# Designing a nanobody for a ribosomal L7Ae family protein

How do you grip a greasy patch surrounded by positive charge? This site on a ribosomal L7Ae/L30e/S12e/Gadd45 family protein from Staphylococcus auricularis sets hydrophobic helical surface among lysines and arginines, so a binder has to accommodate both.

Target sequence: MMDTKIQNFLGLAMRARKVKSGESVILTDIKKQRIKLVIVAEDAAENTQKLMRNKCASYRIPIRIYGTRDALGQALGKAEAVNIGLTDQGFATKLMSMIDEYRKE

Starting nanobody: QVQLQESGGGLVQAGGSLRLSCAASGSIGSDYIWTWYRQAPGKQREWVATMASSGMKFYASSVEGRFTLSRDNAKNTVYLQMNSLKPEDTAVYYCNLGIGDAEYWGQGTQVTVSS

Modelled complex:
């Protein structure tokens, strides 16, 4: 289950128009330097995770594997989400901080 | 169209406090998001803090614990209380209001923190 504070923050970021979802949209916007952080679902296929890791590495974009597709979808008001991109550096930095702090526990 | 007016900026010594206000000129309804950003000379605009219509608030790590958001819904106004100010907080502060798909920006208010 996704941490409640992280789930609420992600939902707020979505309402603030700082979140995009979908593999094609994310890959395109990575190339255009519009993505500041990528989140990939923990239950995404291994090839999907590897593809996104490689693309993010090539463009020096941080990536986190966090949350199930159902939990990510719920945070965004969708049935599911596998690939998510944050388009604002401040929101991205805060989200990474919360994910990294949660995982230290 | 909604217009935003920031106020409350000024010169203050390190350790001091300021309270910024941002007033909207029209109805903002019940589904809105207030955001403060700041921009120092030669730097990119950075996110400071956000409050949704639900009252839920989030702060950038650099200001958390020192800055506090509040609002007055009757006046369509958001406030940013800035305590324990540091020279690195020196910037032009901008308020931003999201209503549905629309986004509005103020013209900014200067905050200068001297050491």
């Amino acid at each position: 289950m996704m941490d409640t504070k992280i789930q609420n923050f992600l939902g707020l970021a979505m309402r603030a128009r700082k979140v995009k979802s979908g593999e094609s949209v994310i890959l395109t916007d990575i190339k255009k330097q519009r993505i500041k952080l990528v989140i990939v679902a923990e239950d995404a296929a291994e090839n999907t995770q590897k593809l996104m890791r490689n693309k993010c590495a090539s463009y020096r974009i941080p990536i986190r594997i966090y949350g199930t597709r159902d939990a990510l979808g719920q945070a965004l008001g969708k049935a599911e989400a596998v690939n998510i991109g944050l388009t604002d550096q401040g929101f991205a930095t805060k989200l990474m901080s919360m994910i990294d702090e949660y995982r230290k526990e | 169209q909604v217009q935003l007016q920031e106020s409350g900026g000024g010169l203050v010594q390190a350790g001091g406090s300021l309270r910024l206000s941002c007033a909207a000129s029209g109805s903002i309804g019940s589904d809105y998001i207030w955001t403060w950003y700041r921009q120092a000379p030669g730097k990119q605009r950075e996110w400071v803090a956000t409050m949704a219509s639900s009252g839920m608030k989030f702060y950038a790590s650099s200001v958390e614990g020192r800055f506090t958001l509040s609002r007055d819904n009757a006046k369509n106004t958001v406030y940013l209380q800035m305590n324990s100010l540091k020279p690195e907080d020196t910037a032009v502060y901008y308020c931003n209001l999201g209503i549905g798909d629309a986004e509005y920006w103020g013209q900014g208010t200067q905050v200068t923190v001297s050491s």

Every structure and binding outcome here is a computed prediction, and none has been measured. Residues are numbered sequentially along each chain, without an antibody numbering scheme.

At the start, the binder's Trp47, Thr50 and Phe58 cover a patch that includes the target's Phe9, Leu12 and Phe91. At its edges, binder Asp31 pairs with target Arg15, and binder Glu64 with target Lys94. Each mutant is compared with the template, the best design so far, and replaces it only if predicted to bind better.

## 1. D101E

If you try D101E in CDR3, what would you anticipate for binding?

Result: essentially no predicted change. Asp101 only grazes the target's Arg17, while Glu101 hydrogen-bonds to it through the backbone. That bond brings no evident gain.

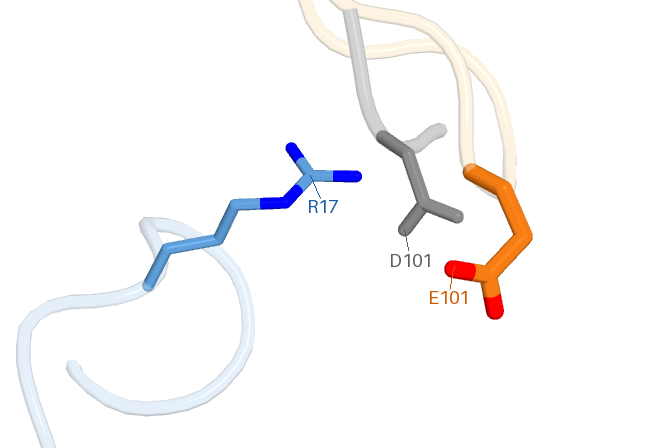
D101E near Arg17, with the old side chain in gray, the new one in orange and target residues in blue. Only one of the repeated predictions is pictured each time, with dashes for its possible hydrogen bonds; the text counts only contacts that most of the models share.

## 2. D31E

Is the CDR1 mutant D31E a tighter or a looser binder than the template?

Result: neither; predicted affinity is about the same. Asp31 forms a salt bridge with the target's Arg15, whereas the longer glutamate finds no lasting partner. The bridge seems dispensable in this template.

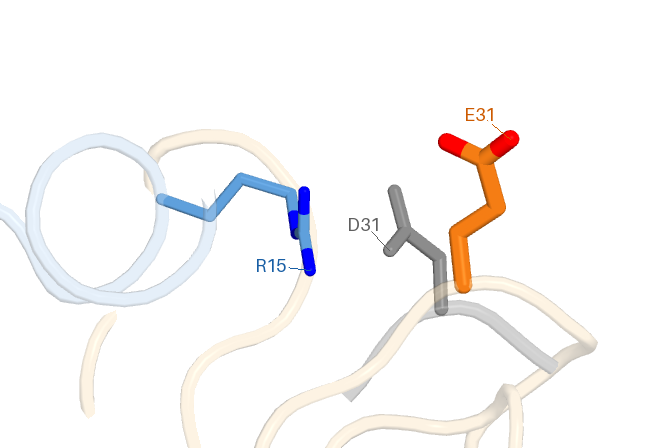
D31E beside the target's Arg15.

## 3. A52L

What happens to binding if we go with A52L in CDR2?

Result: it is predicted to improve. Ala52 hardly reaches the target's Leu12 and Arg15, while leucine packs against Asn8, probably filling spare room. Binder Met56 also gains packing on target Lys5, and binder Glu103 pairs with target Arg17, although Asp31 loses its bridge. This mutant becomes the template.

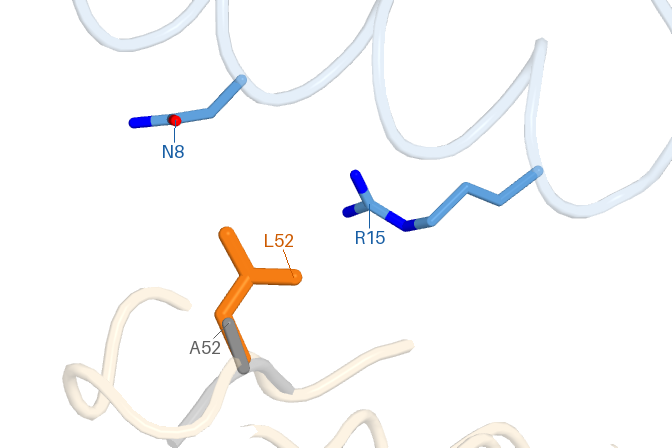
A52L with target Asn8 and Arg15, the old binder overlaid on the new pose.

## 4. F58D

Up, down or flat: how does F58D in CDR2 affect binding?

Result: sharply down, in the prediction. Phe58 lies against the target's Lys5, Asn8, Phe9 and Met98. With aspartate, the binder cannot be placed reliably. A small, charged group is probably a poor substitute for a ring on this greasy surface.

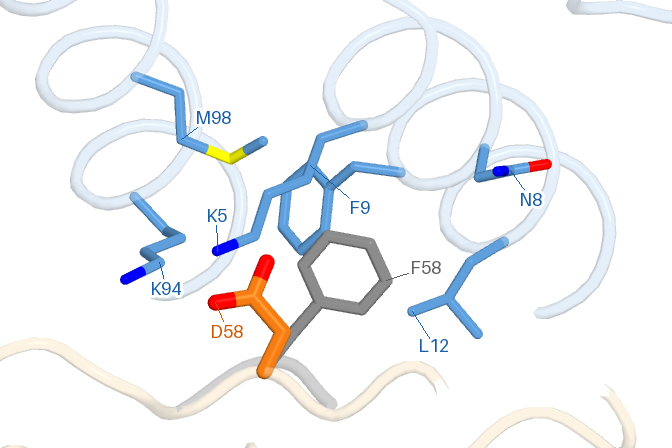
F58D overlaid on the earlier pose, with target Lys5, Asn8, Phe9, Leu12, Lys94 and Met98.

## 5. S30G

What would you expect from S30G in CDR1?

Result: predicted binding is about the same. Neither serine nor glycine keeps in contact with the target. The binder's Glu103 loses its bridge to Arg17 at no apparent cost.

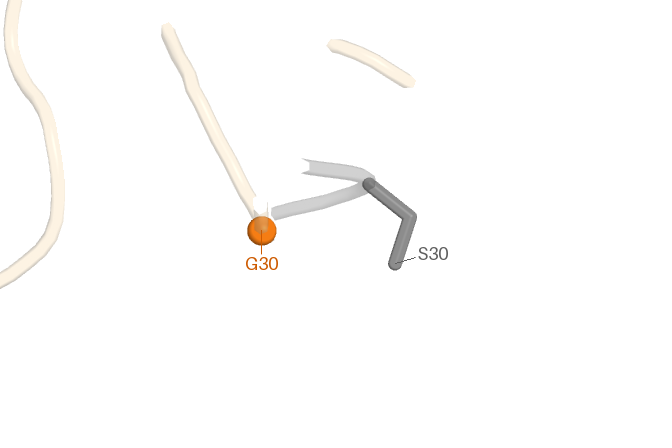
S30G, with no target residue near enough to draw.

## 6. Y59D

Does Y59D in CDR2 make a tighter or a looser binder?

Result: tighter, as modelled. In the template, Tyr59 only brushes the target's Lys94. Aspartate makes both a backbone hydrogen bond and a salt bridge with it, and this charge match plausibly outweighs the loss of the Glu103 bridge. The mutation joins A52L in the template.

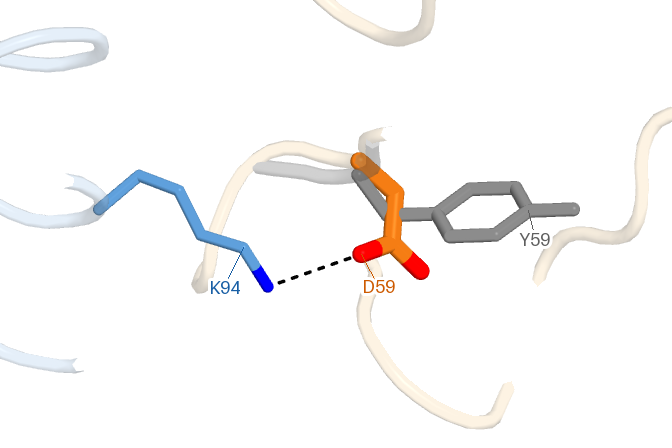
Y59D beside the target's Lys94.

## 7. L52I

What happens if we go with L52I?

Result: predicted binding gets much weaker. Leu52 packs against the target's Asn8, which isoleucine scarcely reaches. The two are isomers, but isoleucine branches closer to the backbone, so shape seems to matter as well as greasiness.

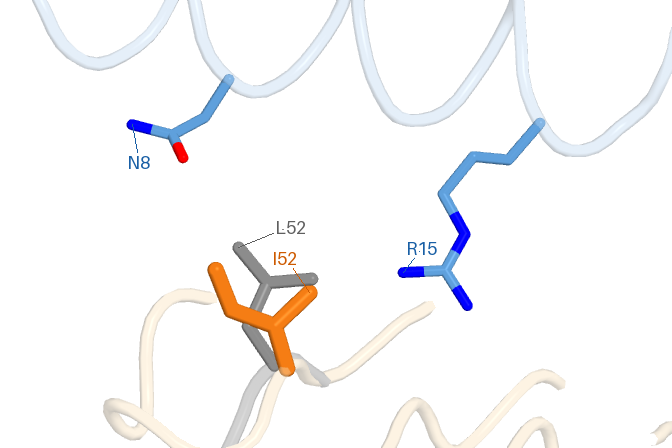
L52I with target Asn8 and Arg15.

## 8. K57G

Does K57G in CDR2 send binding up, send it down or leave it flat?

Result: far down, by prediction. Lys57 only skims the target's Lys5, glycine makes no stable contact, and binder Ile33 even gains packing on target Leu12. The contacts do not explain the drop. Glycine may loosen the backbone next to Phe58.

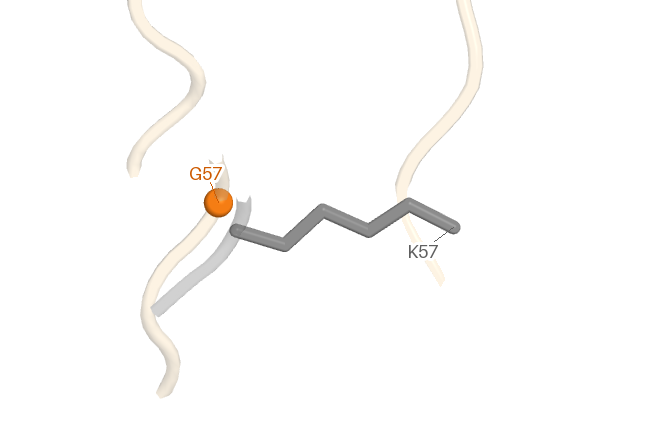
K57G, with no target residue within drawing distance.

## 9. G98L

If you try G98L in CDR3, what outcome would you anticipate?

Result: a predicted improvement. Gly98 has no persistent contact, while leucine packs against the target's Arg15, whose hydrocarbon stem can suit a nonpolar neighbor. Binder Asp31 regains its bridge to Arg15, and Ile33 and Leu52 settle against target Leu12. The template now carries A52L/Y59D/G98L.

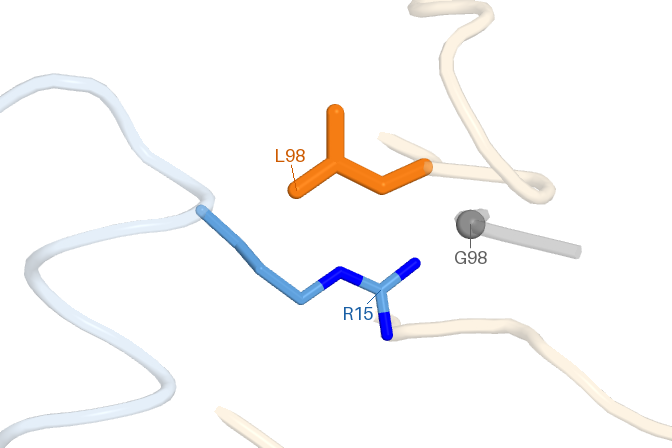
G98L beside the target's Arg15.

## 10. F58D

On this new template, is F58D tighter or looser?

Result: far looser in the model. Phe58 now covers the target's Leu12 along with Lys5, Asn8, Phe9 and Met98, and aspartate again leaves the pose uncertain. The gains elsewhere apparently cannot replace the ring.

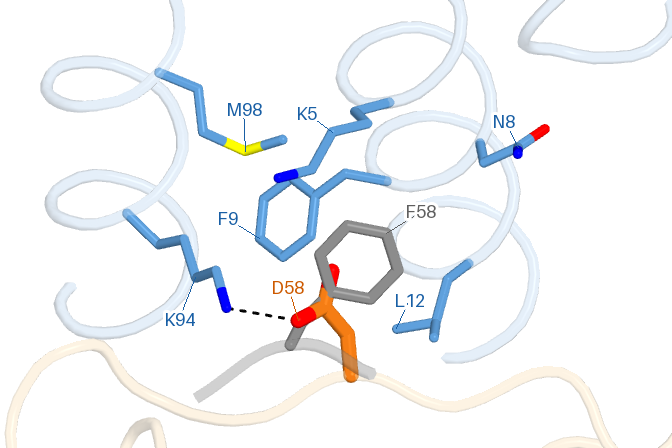
F58D with target Lys5, Asn8, Phe9, Leu12, Lys94 and Met98.

## 11. L52W

What does L52W do to binding?

Result: it is predicted to get much weaker. Leu52 packs against the target's Asn8 and Leu12. Tryptophan keeps Leu12 and hydrogen-bonds to its backbone, but both it and binder Phe58 lose their packing on Asn8. The large ring probably disturbs the fit.

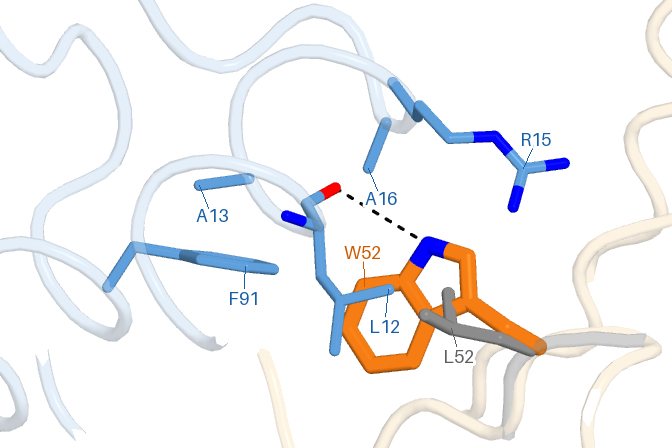
L52W with target Leu12, Ala13, Arg15, Ala16 and Phe91, the old binder overlaid on the new pose.

## 12. L52S

Up, down or flat for L52S?

Result: predicted binding goes down. Serine gives up leucine's packing and only grazes the target's Leu12 and Arg15, so it is probably too small. Binder Tyr37 gains a hydrogen bond to target Lys18, but Gly100 loses its backbone bond to Arg15 and Glu103 its bridge to Arg17, both present in this template.

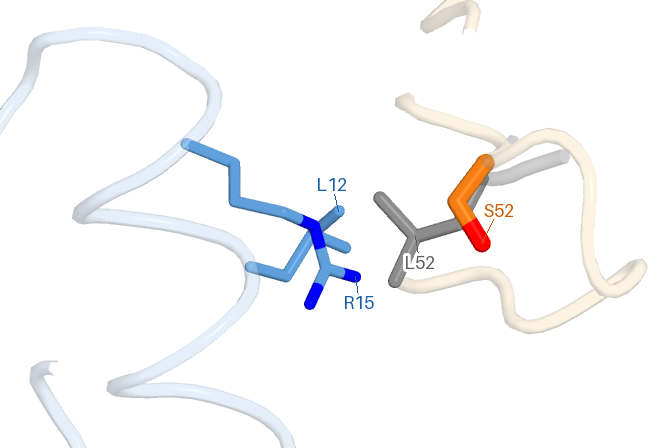
L52S with target Leu12 and Arg15, the old binder overlaid on the new pose.

## 13. D31L

What would you anticipate from D31L?

Result: a predicted decline. The salt bridge to the target's Arg15 goes, and leucine finds no contact in its place. Binder Ile33 and Leu52 also slip off target Leu12. Since D31E lost the bridge harmlessly on an earlier template, the cost may lie in removing the negative charge or in the lost packing.

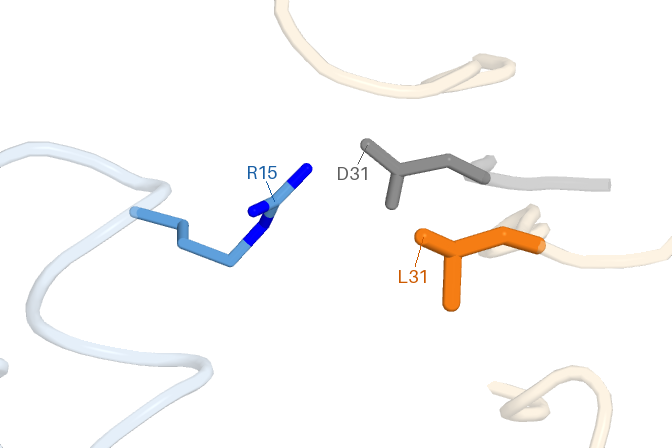
D31L beside the target's Arg15.

## 14. T50I

Is the CDR2 mutant T50I tighter or looser than the template?

Result: much looser, as computed. Thr50 rests on the target's Leu12. Isoleucine keeps that contact and adds Phe91, while binder Glu103 loses its bridge. These changes hardly account for so large a drop, though crowding is one possibility.

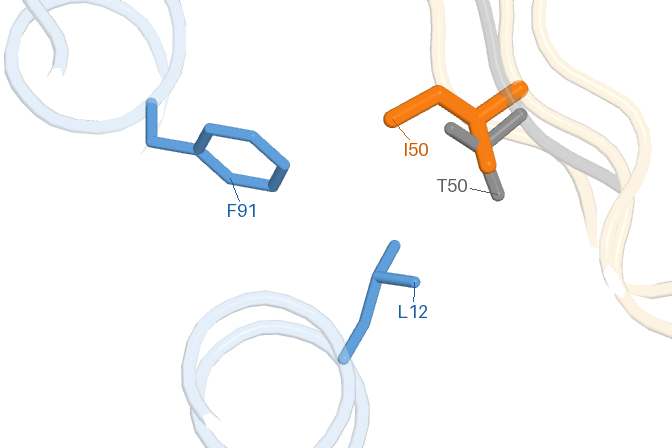
T50I with target Leu12 and Phe91.

## 15. F58W

What happens if we go with F58W?

Result: modelled binding gets weaker. Tryptophan touches the same target residues as phenylalanine (Lys5, Asn8, Phe9, Leu12 and Met98), and the Glu103 bridge is lost. An aromatic ring seems to preserve the arrangement, with the larger one perhaps fitting less well.

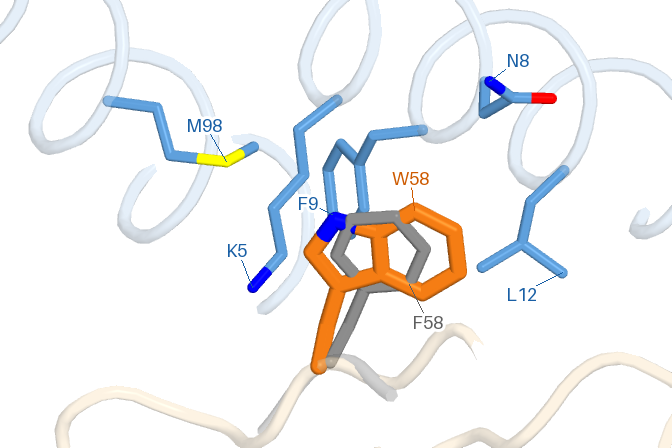
F58W with target Lys5, Asn8, Phe9, Leu12 and Met98.

## 16. L52Y

Up, down or flat: where does L52Y take binding?

Result: steeply down, in the prediction. Tyrosine trades leucine's packing for a hydrogen bond to the backbone of target Asn8. Binder Ile33 and Phe58 lose hold of target Leu12, and Asp31 loses its bridge. As with tryptophan, a new hydrogen bond seems poor compensation for disturbed packing.

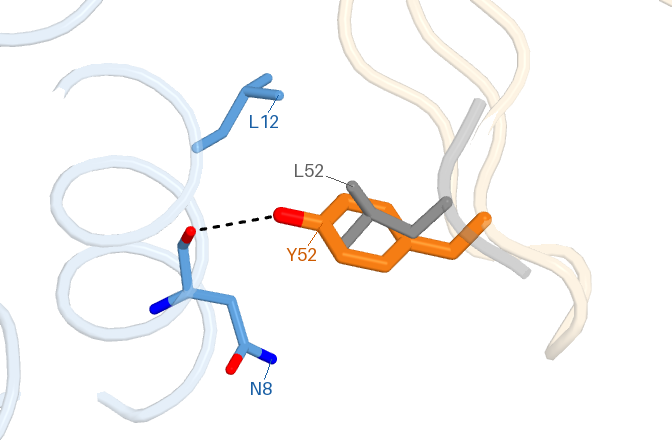
L52Y with target Asn8 and Leu12.

## 17. M56Y

What would you expect from M56Y in CDR2?

Result: a large predicted decline. Both side chains pack against the target's Asn8, so the contacts leave this unexplained. Flexible methionine may fit where a rigid ring cannot.

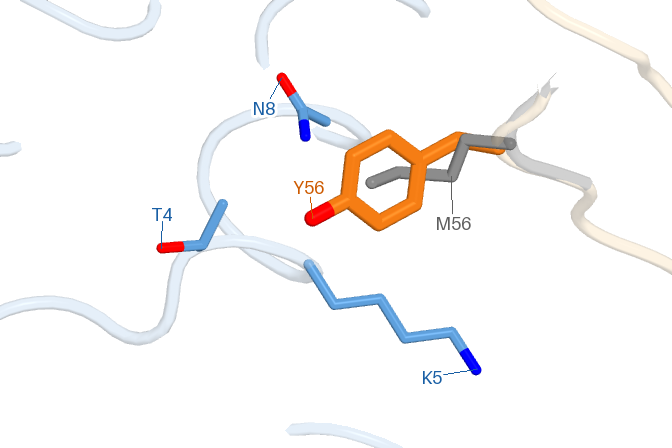
M56Y with target Thr4, Lys5 and Asn8.

## What this target wants

The best design is A52L/Y59D/G98L. It has a confidently modelled interface and is predicted to bind far better than the starting nanobody.

Final sequence: QVQLQESGGGLVQAGGSLRLSCAASGSIGSDYIWTWYRQAPGKQREWVATMLSSGMKFDASSVEGRFTLSRDNAKNTVYLQMNSLKPEDTAVYYCNLLIGDAEYWGQGTQVTVSS

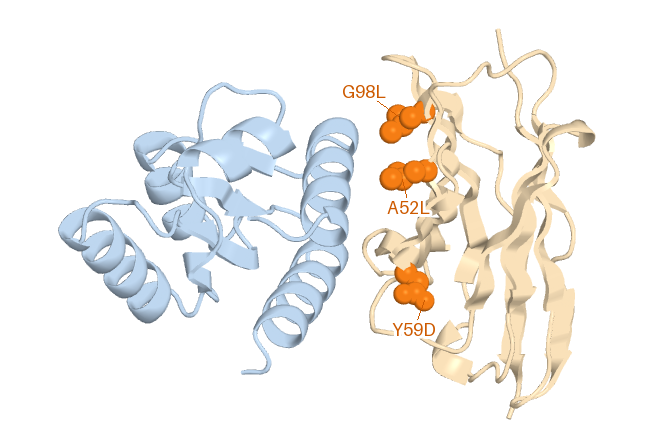
The final complex, with the target in pale blue, the binder in pale orange and the mutated side chains as orange spheres.

At the center, the predictions favor closely fitted, largely nonpolar side chains. The binder's Phe58 spans the target surface around Phe9 and Leu12, Leu52 meets Asn8 and Leu12, and Thr50 and Met56 each fare better than the bulkier replacement tried. Trp47 and Ile33 add packing, though neither was mutated.

At the positive rim, the predictions favor Asp59 facing the target's Lys94, with Glu64 alongside. Around the target's Arg15, they favor Leu98 for packing and an acidic residue at binder position 31. The Glu103 bridge to Arg17 comes and goes, and looks less important.

They argue against aspartate at 58, glycine at 57, larger side chains at 50, 56 or 58, and smaller, aromatic or differently branched ones at 52. On this target, an extra contact is no guarantee of better predicted binding, and it seems to help only when the surrounding fit survives.